Scientist: What surface does this nanobody cover on its target, the bacterial anaerobic ribonucleoside-triphosphate reductase-activating protein?

The target sequence is MDTQIRIAGIIKESIVDGPGIRMVVFAQGCKHNCPGCHNPQTHSFEGGTLVPIDHILEIARKNPLLDGITLSGGEPFEQAEALAVLAREAKKLHLDVMTYTGYTYEYLVAKASDHKGWKDLLDESDILVDGRFELDKRNLLLKFRGSENQRIIDLKKTRESGKVVEVSWK

The starting binder is QVQLVESGGGLVQSGDSLRLSCTASGRLSDFFNTGWYRQAPGKRRELVADISSIGIIYYADSVKGRFTISRDNTKDTVYLQMNSLKPEDTAVYYCNAFDITSIEDYWGKGTQVTVSS

Folding the sequences together gives this model.
């Protein structure tokens, strides 16, 4: 499959964008227009670079220390079909998948039938960080999120229980 | 093939500043990522700072707040401003440019930074 993703950047190895050692893929394109957004350059849907998924997977294969891949950037769910394919293939490489979104989990589930790839991307993700960045709730001490309204959701446990289960950092 | 040439390293004292420069023989803006890695003796090479083609910036936790990466596309040069240097910053600093189309990294030869206490 020659699936492509429009991306704004890749960090090949990060310890600050999720648990363990992660490759971070920044999706290009976002409609949320959050005040104080950390990456306003990712908002345009015509910026960035179209990159085949196979290239991203090859970059990941070259680093055997990776524990997972983090999908971030603008809004990953605007390219959910392609990112679901990337997530599925990454999991075949034994990489877990953490996905950031400006939507809430409830909104994504409620609207999944109207948006191709949304269910698939949720199903292929292990952790979801949901919610818009809110400048008035910014807290620089938070791990893996920028503002207090955002949640870190364990999607495996959430799918099993039928209710949102947040990650516990004990 | 693009060649990357670093400059600006040297011997300095703890608390000092240095500015590293890396000049490319081709258009630096054509690369997906450009940035700086470092390698201390006996350790693996580590990413210090990175800037994407559209300006997404990453810093390692150990340098955040002290180091600043910037890029001047008119000079095809990427800079690393290193403030409040510590002995732990002692390393060879390498410029890197990454071409996502060919999945190739290009490396400079490195410049030594030594920080004495």
């Amino acid at each position: 499959m020659d699936t492509q993703i429009r991306i704004a950047g890749i960090i090949k190895e990060s310890i600050v964008d999720g648990p363990g050692i992660r490759m971070v893929v920044f999706a290009q394109g976002c409609k949320h227009n959050c005040p104080g957004c950390h990456n306003p350059q990712t908002h345009s849907f015509e910026g960035g670079t179209l990159v085949p998924i196979d290239h991203i997977l090859e970059i990941a294969r070259k680093n055997p220390l990776l524990d997972g891949i983090t999908l971030s950037g603008g809004e990953p769910f605007e390219q959910a079909e392609a990112l679901a394919v990337l997530a599925r293939e990454a999991k075949k490489l034994h990489l877990d998948v953490m996905t950031y979104t400006g939507y809430t989990y409830e909104y994504l589930v409620a609207k999944a039938s109207d948006h191709k790839g949304w269910k698939d991307l949720l199903d292929e993700s292990d952790i979801l960080v949901d919610g818009r960045f809110e400048l008035d709730k910014r807290n620089l001490l938070l791990k893996f999120r920028g503002s207090e309204n955002q949640r870190i959701i364990d999607l495996k446990k959430t799918r099993e229980s039928g209710k949102v289960v947040e990650v516990s950092w004990k | 093939q693009v060649q990357l040439v670093e400059s600006g390293g040297g011997l300095v004292q703890s608390g000092d500043s240095l500015r590293l420069s890396c000049t490319a023989s081709g258009r630096l803006s054509d690369f997906f990522n450009t940035g700086w890695y470092r390698q201390a003796p006996g350790k693996r090479r580590e990413l210090v700072a990175d800037i994407s083609s559209i300006g997404i910036i990453y810093y390692a936790d150990s340098v955040k707040g002290r180091f600043t990466i910037s890029r001047d596309n008119t000079k095809d040069t990427v800079y690393l401003q290193m403030n409040s240097l510590k002995p732990e910053d002692t390393a060879v600093y390498y410029c890197n440019a990454f071409d996502i189309t060919s999945i190739e990294d290009y490396w400079g030869k490195g410049t030594q930074v030594t920080v004495s206490s």

Colleague: It covers the strand from I7 to I11, the loop after it, a patch around F26 and Q41, and a helix running through H55, I59 and K62. Numbering is sequential along each chain, with no antibody scheme. Every structure and outcome here is predicted; none is measured.

Scientist: How does G55D, in CDR2, stack up against the parent, our best design so far?

Colleague: Behind it in predicted binding. The glycine backbone hydrogen-bonds to target Q41, and the mutant has no reliable placement. Aspartate may not suit a backbone shape that glycine adopts easily.

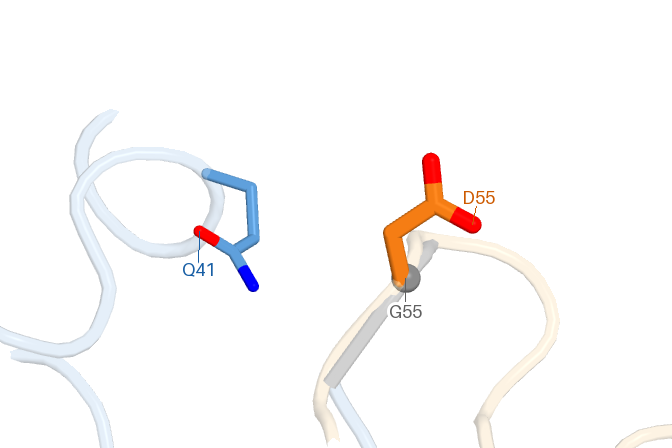
G55D near target Q41, with the old side chain gray, the new one orange and target residues blue. The close-ups each come from a single predicted structure, whose polar contacts are dashed; some don't hold up in repeat predictions, and the text doesn't count them.

Scientist: Is F32I, in CDR1, an upgrade?

Colleague: More of a predicted sidegrade. Phenylalanine lies against target I7, G9, I10 and T49, while isoleucine keeps only I7 and G9. Gains elsewhere, such as binder D50 meeting target I11, may compensate.

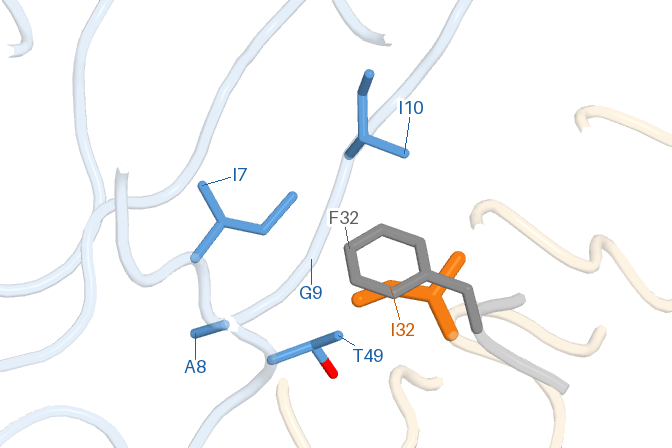
F32I beside target I7 to I10 and T49.

Scientist: Would Y58L, in CDR2, be expected to raise or lower binding?

Colleague: Lower it, most likely. Tyrosine rests against target I11 and S14, and the leucine mutant cannot be docked with confidence. Ring and hydroxyl go together, so either could matter.

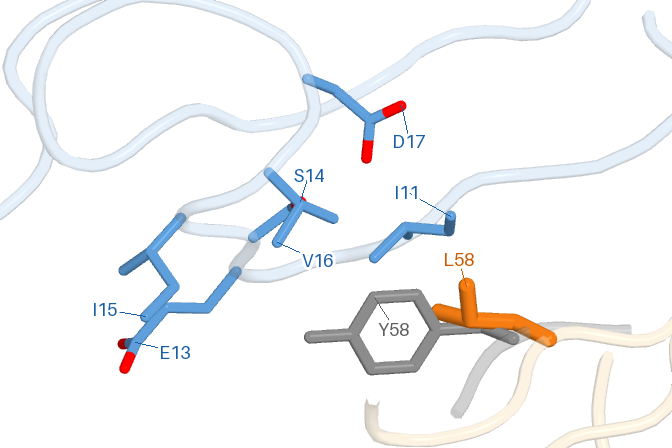
Y58L beside target I11 and E13 to D17.

Scientist: Hypothetically, would I103G, in CDR3, make binding worse or better?

Colleague: Far worse, by prediction. Isoleucine leans on target H55 and E58, and its backbone hydrogen-bonds to K62. Glycine removes that packing surface and probably loosens the loop, and the binder's position becomes uncertain.

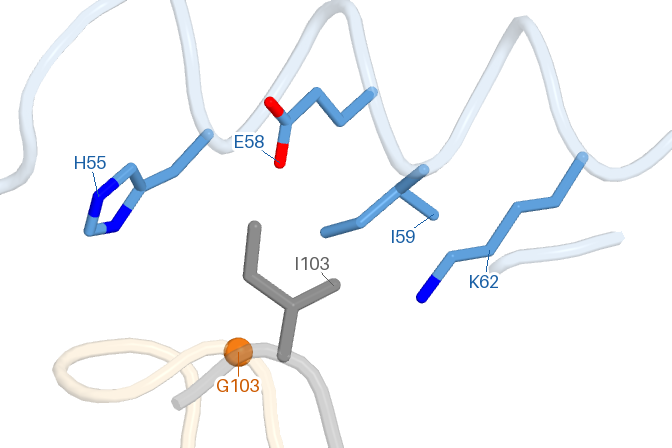
I103G beside target H55, E58, I59 and K62.

Scientist: How does S53G, in CDR2, compare?

Colleague: Roughly level in the predictions. Serine only grazes target T49 and glycine makes no lasting contact, so there seems little to lose.

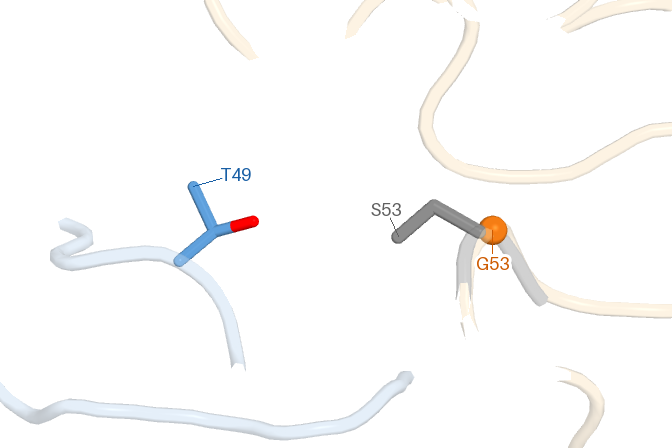
S53G near target T49.

Scientist: Is N33M, in CDR1, an upgrade?

Colleague: Yes, a predicted upgrade, and it becomes the parent. Asparagine's hydrogen bond to the backbone of target I10 gives way to methionine lying against G9. Binder Y58 also gains target V16, while binder I100 loses target I59. Glycine leaves the strand exposed, which may suit a flexible nonpolar side chain.

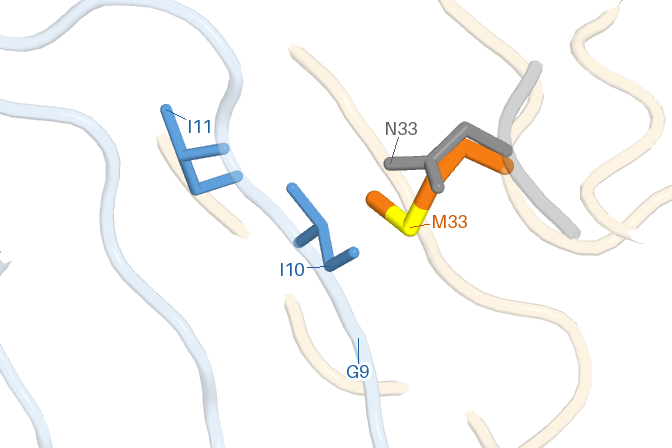
N33M beside target G9, I10 and I11.

Scientist: Would T101D, in CDR3, raise or lower binding?

Colleague: Lower it, the predictions say. Both residues merely brush target H55, so the contacts don't explain the drop.

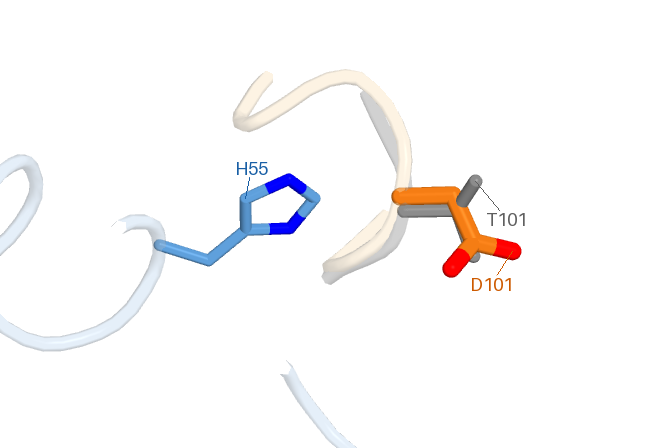
T101D near target H55.

Scientist: Would F98K, also in CDR3, make binding worse or better?

Colleague: Far worse, as modelled. The ring sits against target K12 and I59, and the mutant finds no dependable arrangement. A second lysine might repel K12 and cover I59 poorly.

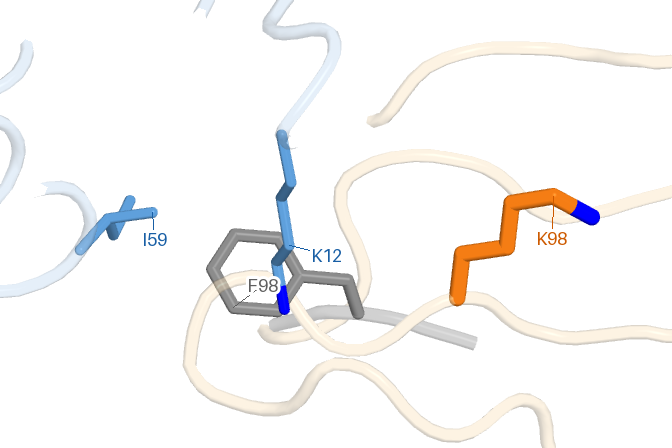
F98K beside target K12 and I59.

Scientist: How does I100F, in the same loop, stack up?

Colleague: Far behind in predicted binding. Isoleucine nestles against target V51, with a backbone hydrogen bond to H55. The mutant has no trustworthy placement, perhaps because the site needs isoleucine's particular shape.

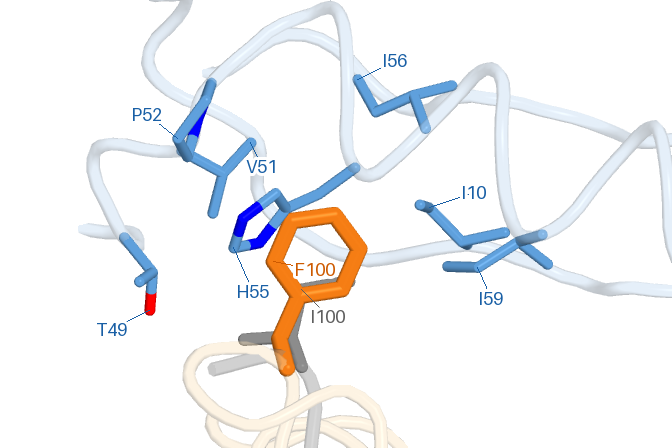
I100F among target I10, T49, V51, H55, I59 and neighbors.

Scientist: Is F32L an upgrade?

Colleague: Yes, by prediction, and it joins N33M in the parent. Leucine keeps target I7, G9 and I10 but gives up the ring's contacts with A8 and T49, while binder M33 gains target I10. Leucine branches farther from the backbone than isoleucine and may fit the strand better, though isoleucine was assessed before N33M.

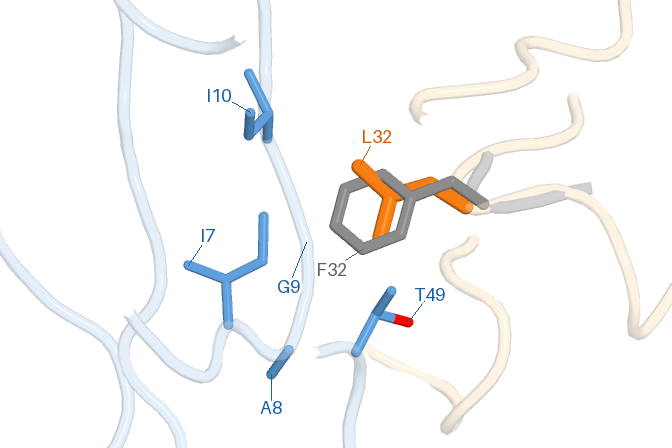
F32L beside target I7 to I10 and T49.

Scientist: Should F98H raise or lower binding?

Colleague: Lower it sharply, in the predictions. Phenylalanine's hold on target K12 and I59 gives way to an uncertain complex. Histidine is smaller and more polar, so a ring alone seems insufficient.

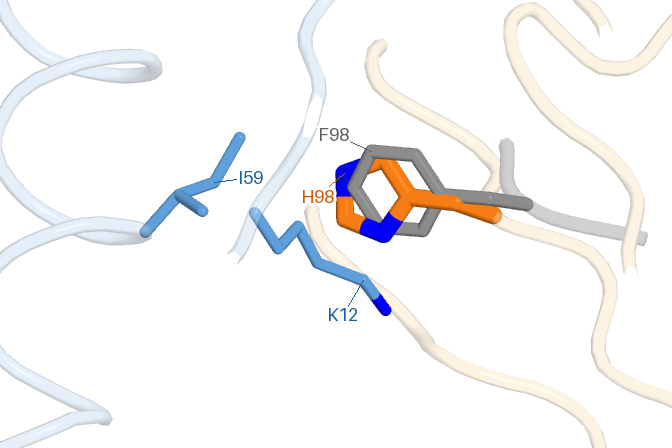
F98H beside target K12 and I59.

Scientist: Would I56L, in CDR2, make binding worse or better?

Colleague: Far better, as computed, so it is carried forward too. Leucine retains target A8, F26 and N39 but lets go of Q41 and T42. Binder Y58 gains a hydrogen bond to target D17 while losing its packing against S14 and V16, and binder M33 loses target I10. Moving the branch may let CDR2 settle more comfortably, though the contacts don't fully explain so large a gain.

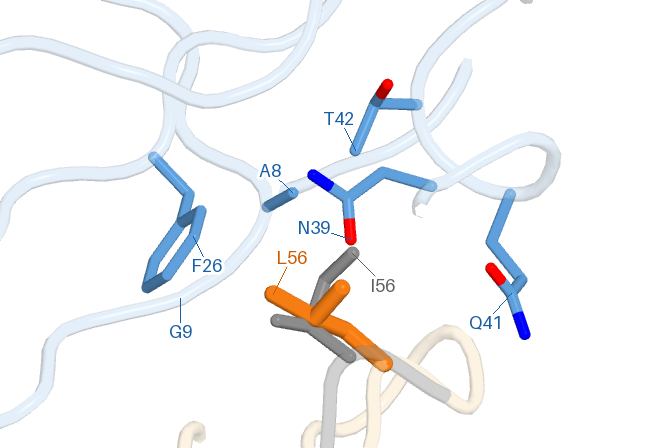
I56L among target A8, G9, F26, N39, Q41 and T42.

Scientist: How does D105W, in CDR3, measure up?

Colleague: Far behind the parent in predicted binding. Aspartate forms a salt bridge with target K12, which bulky, neutral tryptophan cannot make, and no convincing complex emerges. Either lost charge or added size could be responsible.

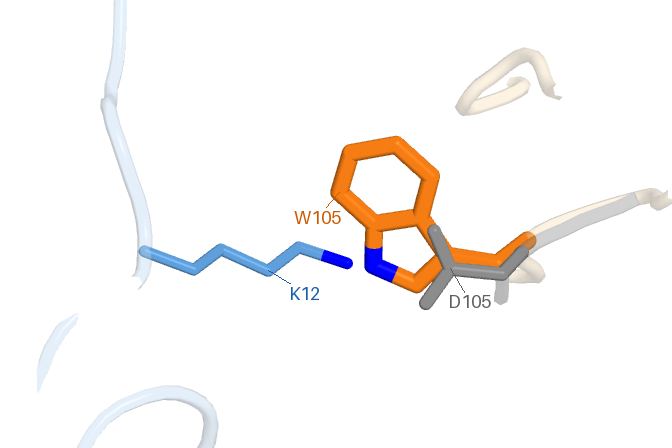
D105W near target K12, with the mutant laid onto the parent's pose.

Scientist: Is F98S an upgrade?

Colleague: No, a large predicted downgrade. Serine hydrogen-bonds to target K12, but the ring's packing against K12 and I59 disappears. Binder Y58 loses hydrogen bonds to target S14 and D17, and binder I100 picks up target I10 and I59. Along with lysine and histidine, this suggests that the position needs nonpolar bulk.

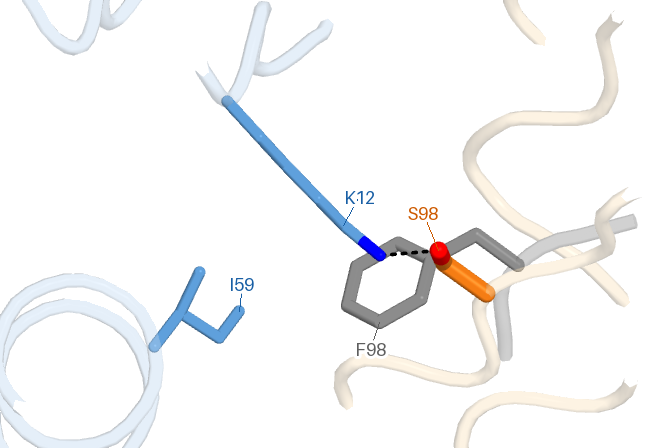
F98S beside target K12 and I59.

Scientist: Would I100L be expected to raise or lower binding?

Colleague: Lower it a great deal, most likely. Leucine keeps both the contact with target V51 and the backbone bond to H55, and binder I103 even gains packing against target K62. The contacts don't account for this. Since phenylalanine also fares badly, isoleucine's branch next to the backbone may help shape the loop.

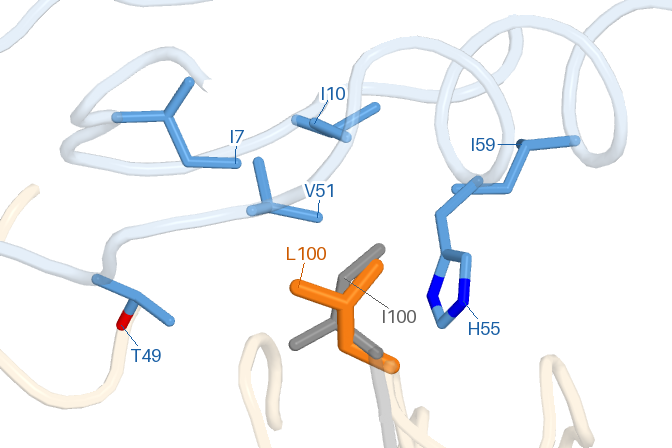
I100L among target I7, I10, T49, V51, H55 and I59.

Scientist: Would T101H make binding worse or better?

Colleague: Neither, by prediction. Threonine skims target H55, and histidine extends to T49, L50 and V51 as well, but apparently too lightly to matter.

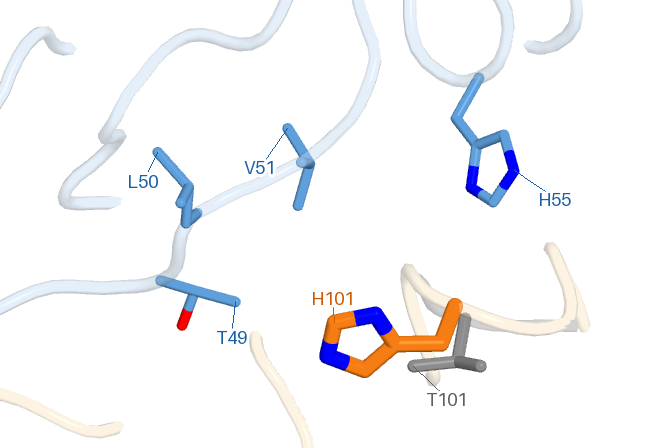
T101H near target T49, L50, V51 and H55.

Scientist: Which design comes out best overall?

Colleague: F32L/N33M/I56L, with a confidently modelled interface and far better predicted binding than the start.

Its sequence is QVQLVESGGGLVQSGDSLRLSCTASGRLSDFLMTGWYRQAPGKRRELVADISSIGLIYYADSVKGRFTISRDNTKDTVYLQMNSLKPEDTAVYYCNAFDITSIEDYWGKGTQVTVSS

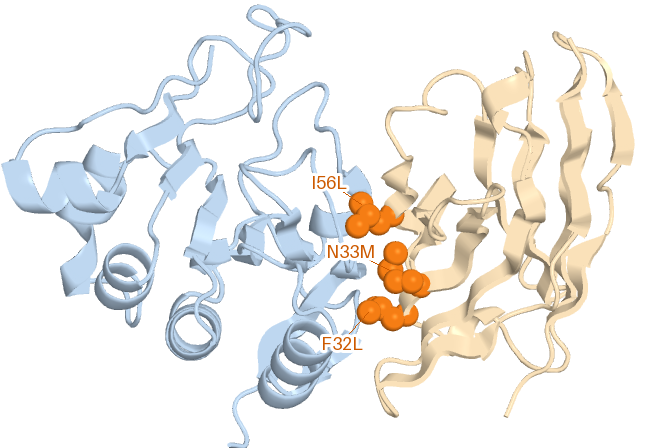
The final complex, with the target pale blue, the binder pale orange and the changed side chains as orange spheres.

Scientist: So what does this target want from a binder?

Colleague: The predictions favor flexible nonpolar side chains along its strand: binder L32 against target I7, G9 and I10, M33 over G9, and L56 against A8, F26 and N39. In CDR2 they also favor keeping G55 for its backbone bond to target Q41, and Y58, which covers target I11 and hydrogen-bonds to S14 and D17.

In CDR3 they favor F98 against target K12 and I59, I100 against V51, I103 along the helix, and D105 paired with K12. Binder positions 53 and 101 have some latitude, though aspartate at 101 is disfavored. They argue against polar or charged residues at 98, glycine at 103 and tryptophan at 105. They also warn against treating leucine and isoleucine as interchangeable: the same mutation is predicted to help greatly at 56 and hurt greatly at 100.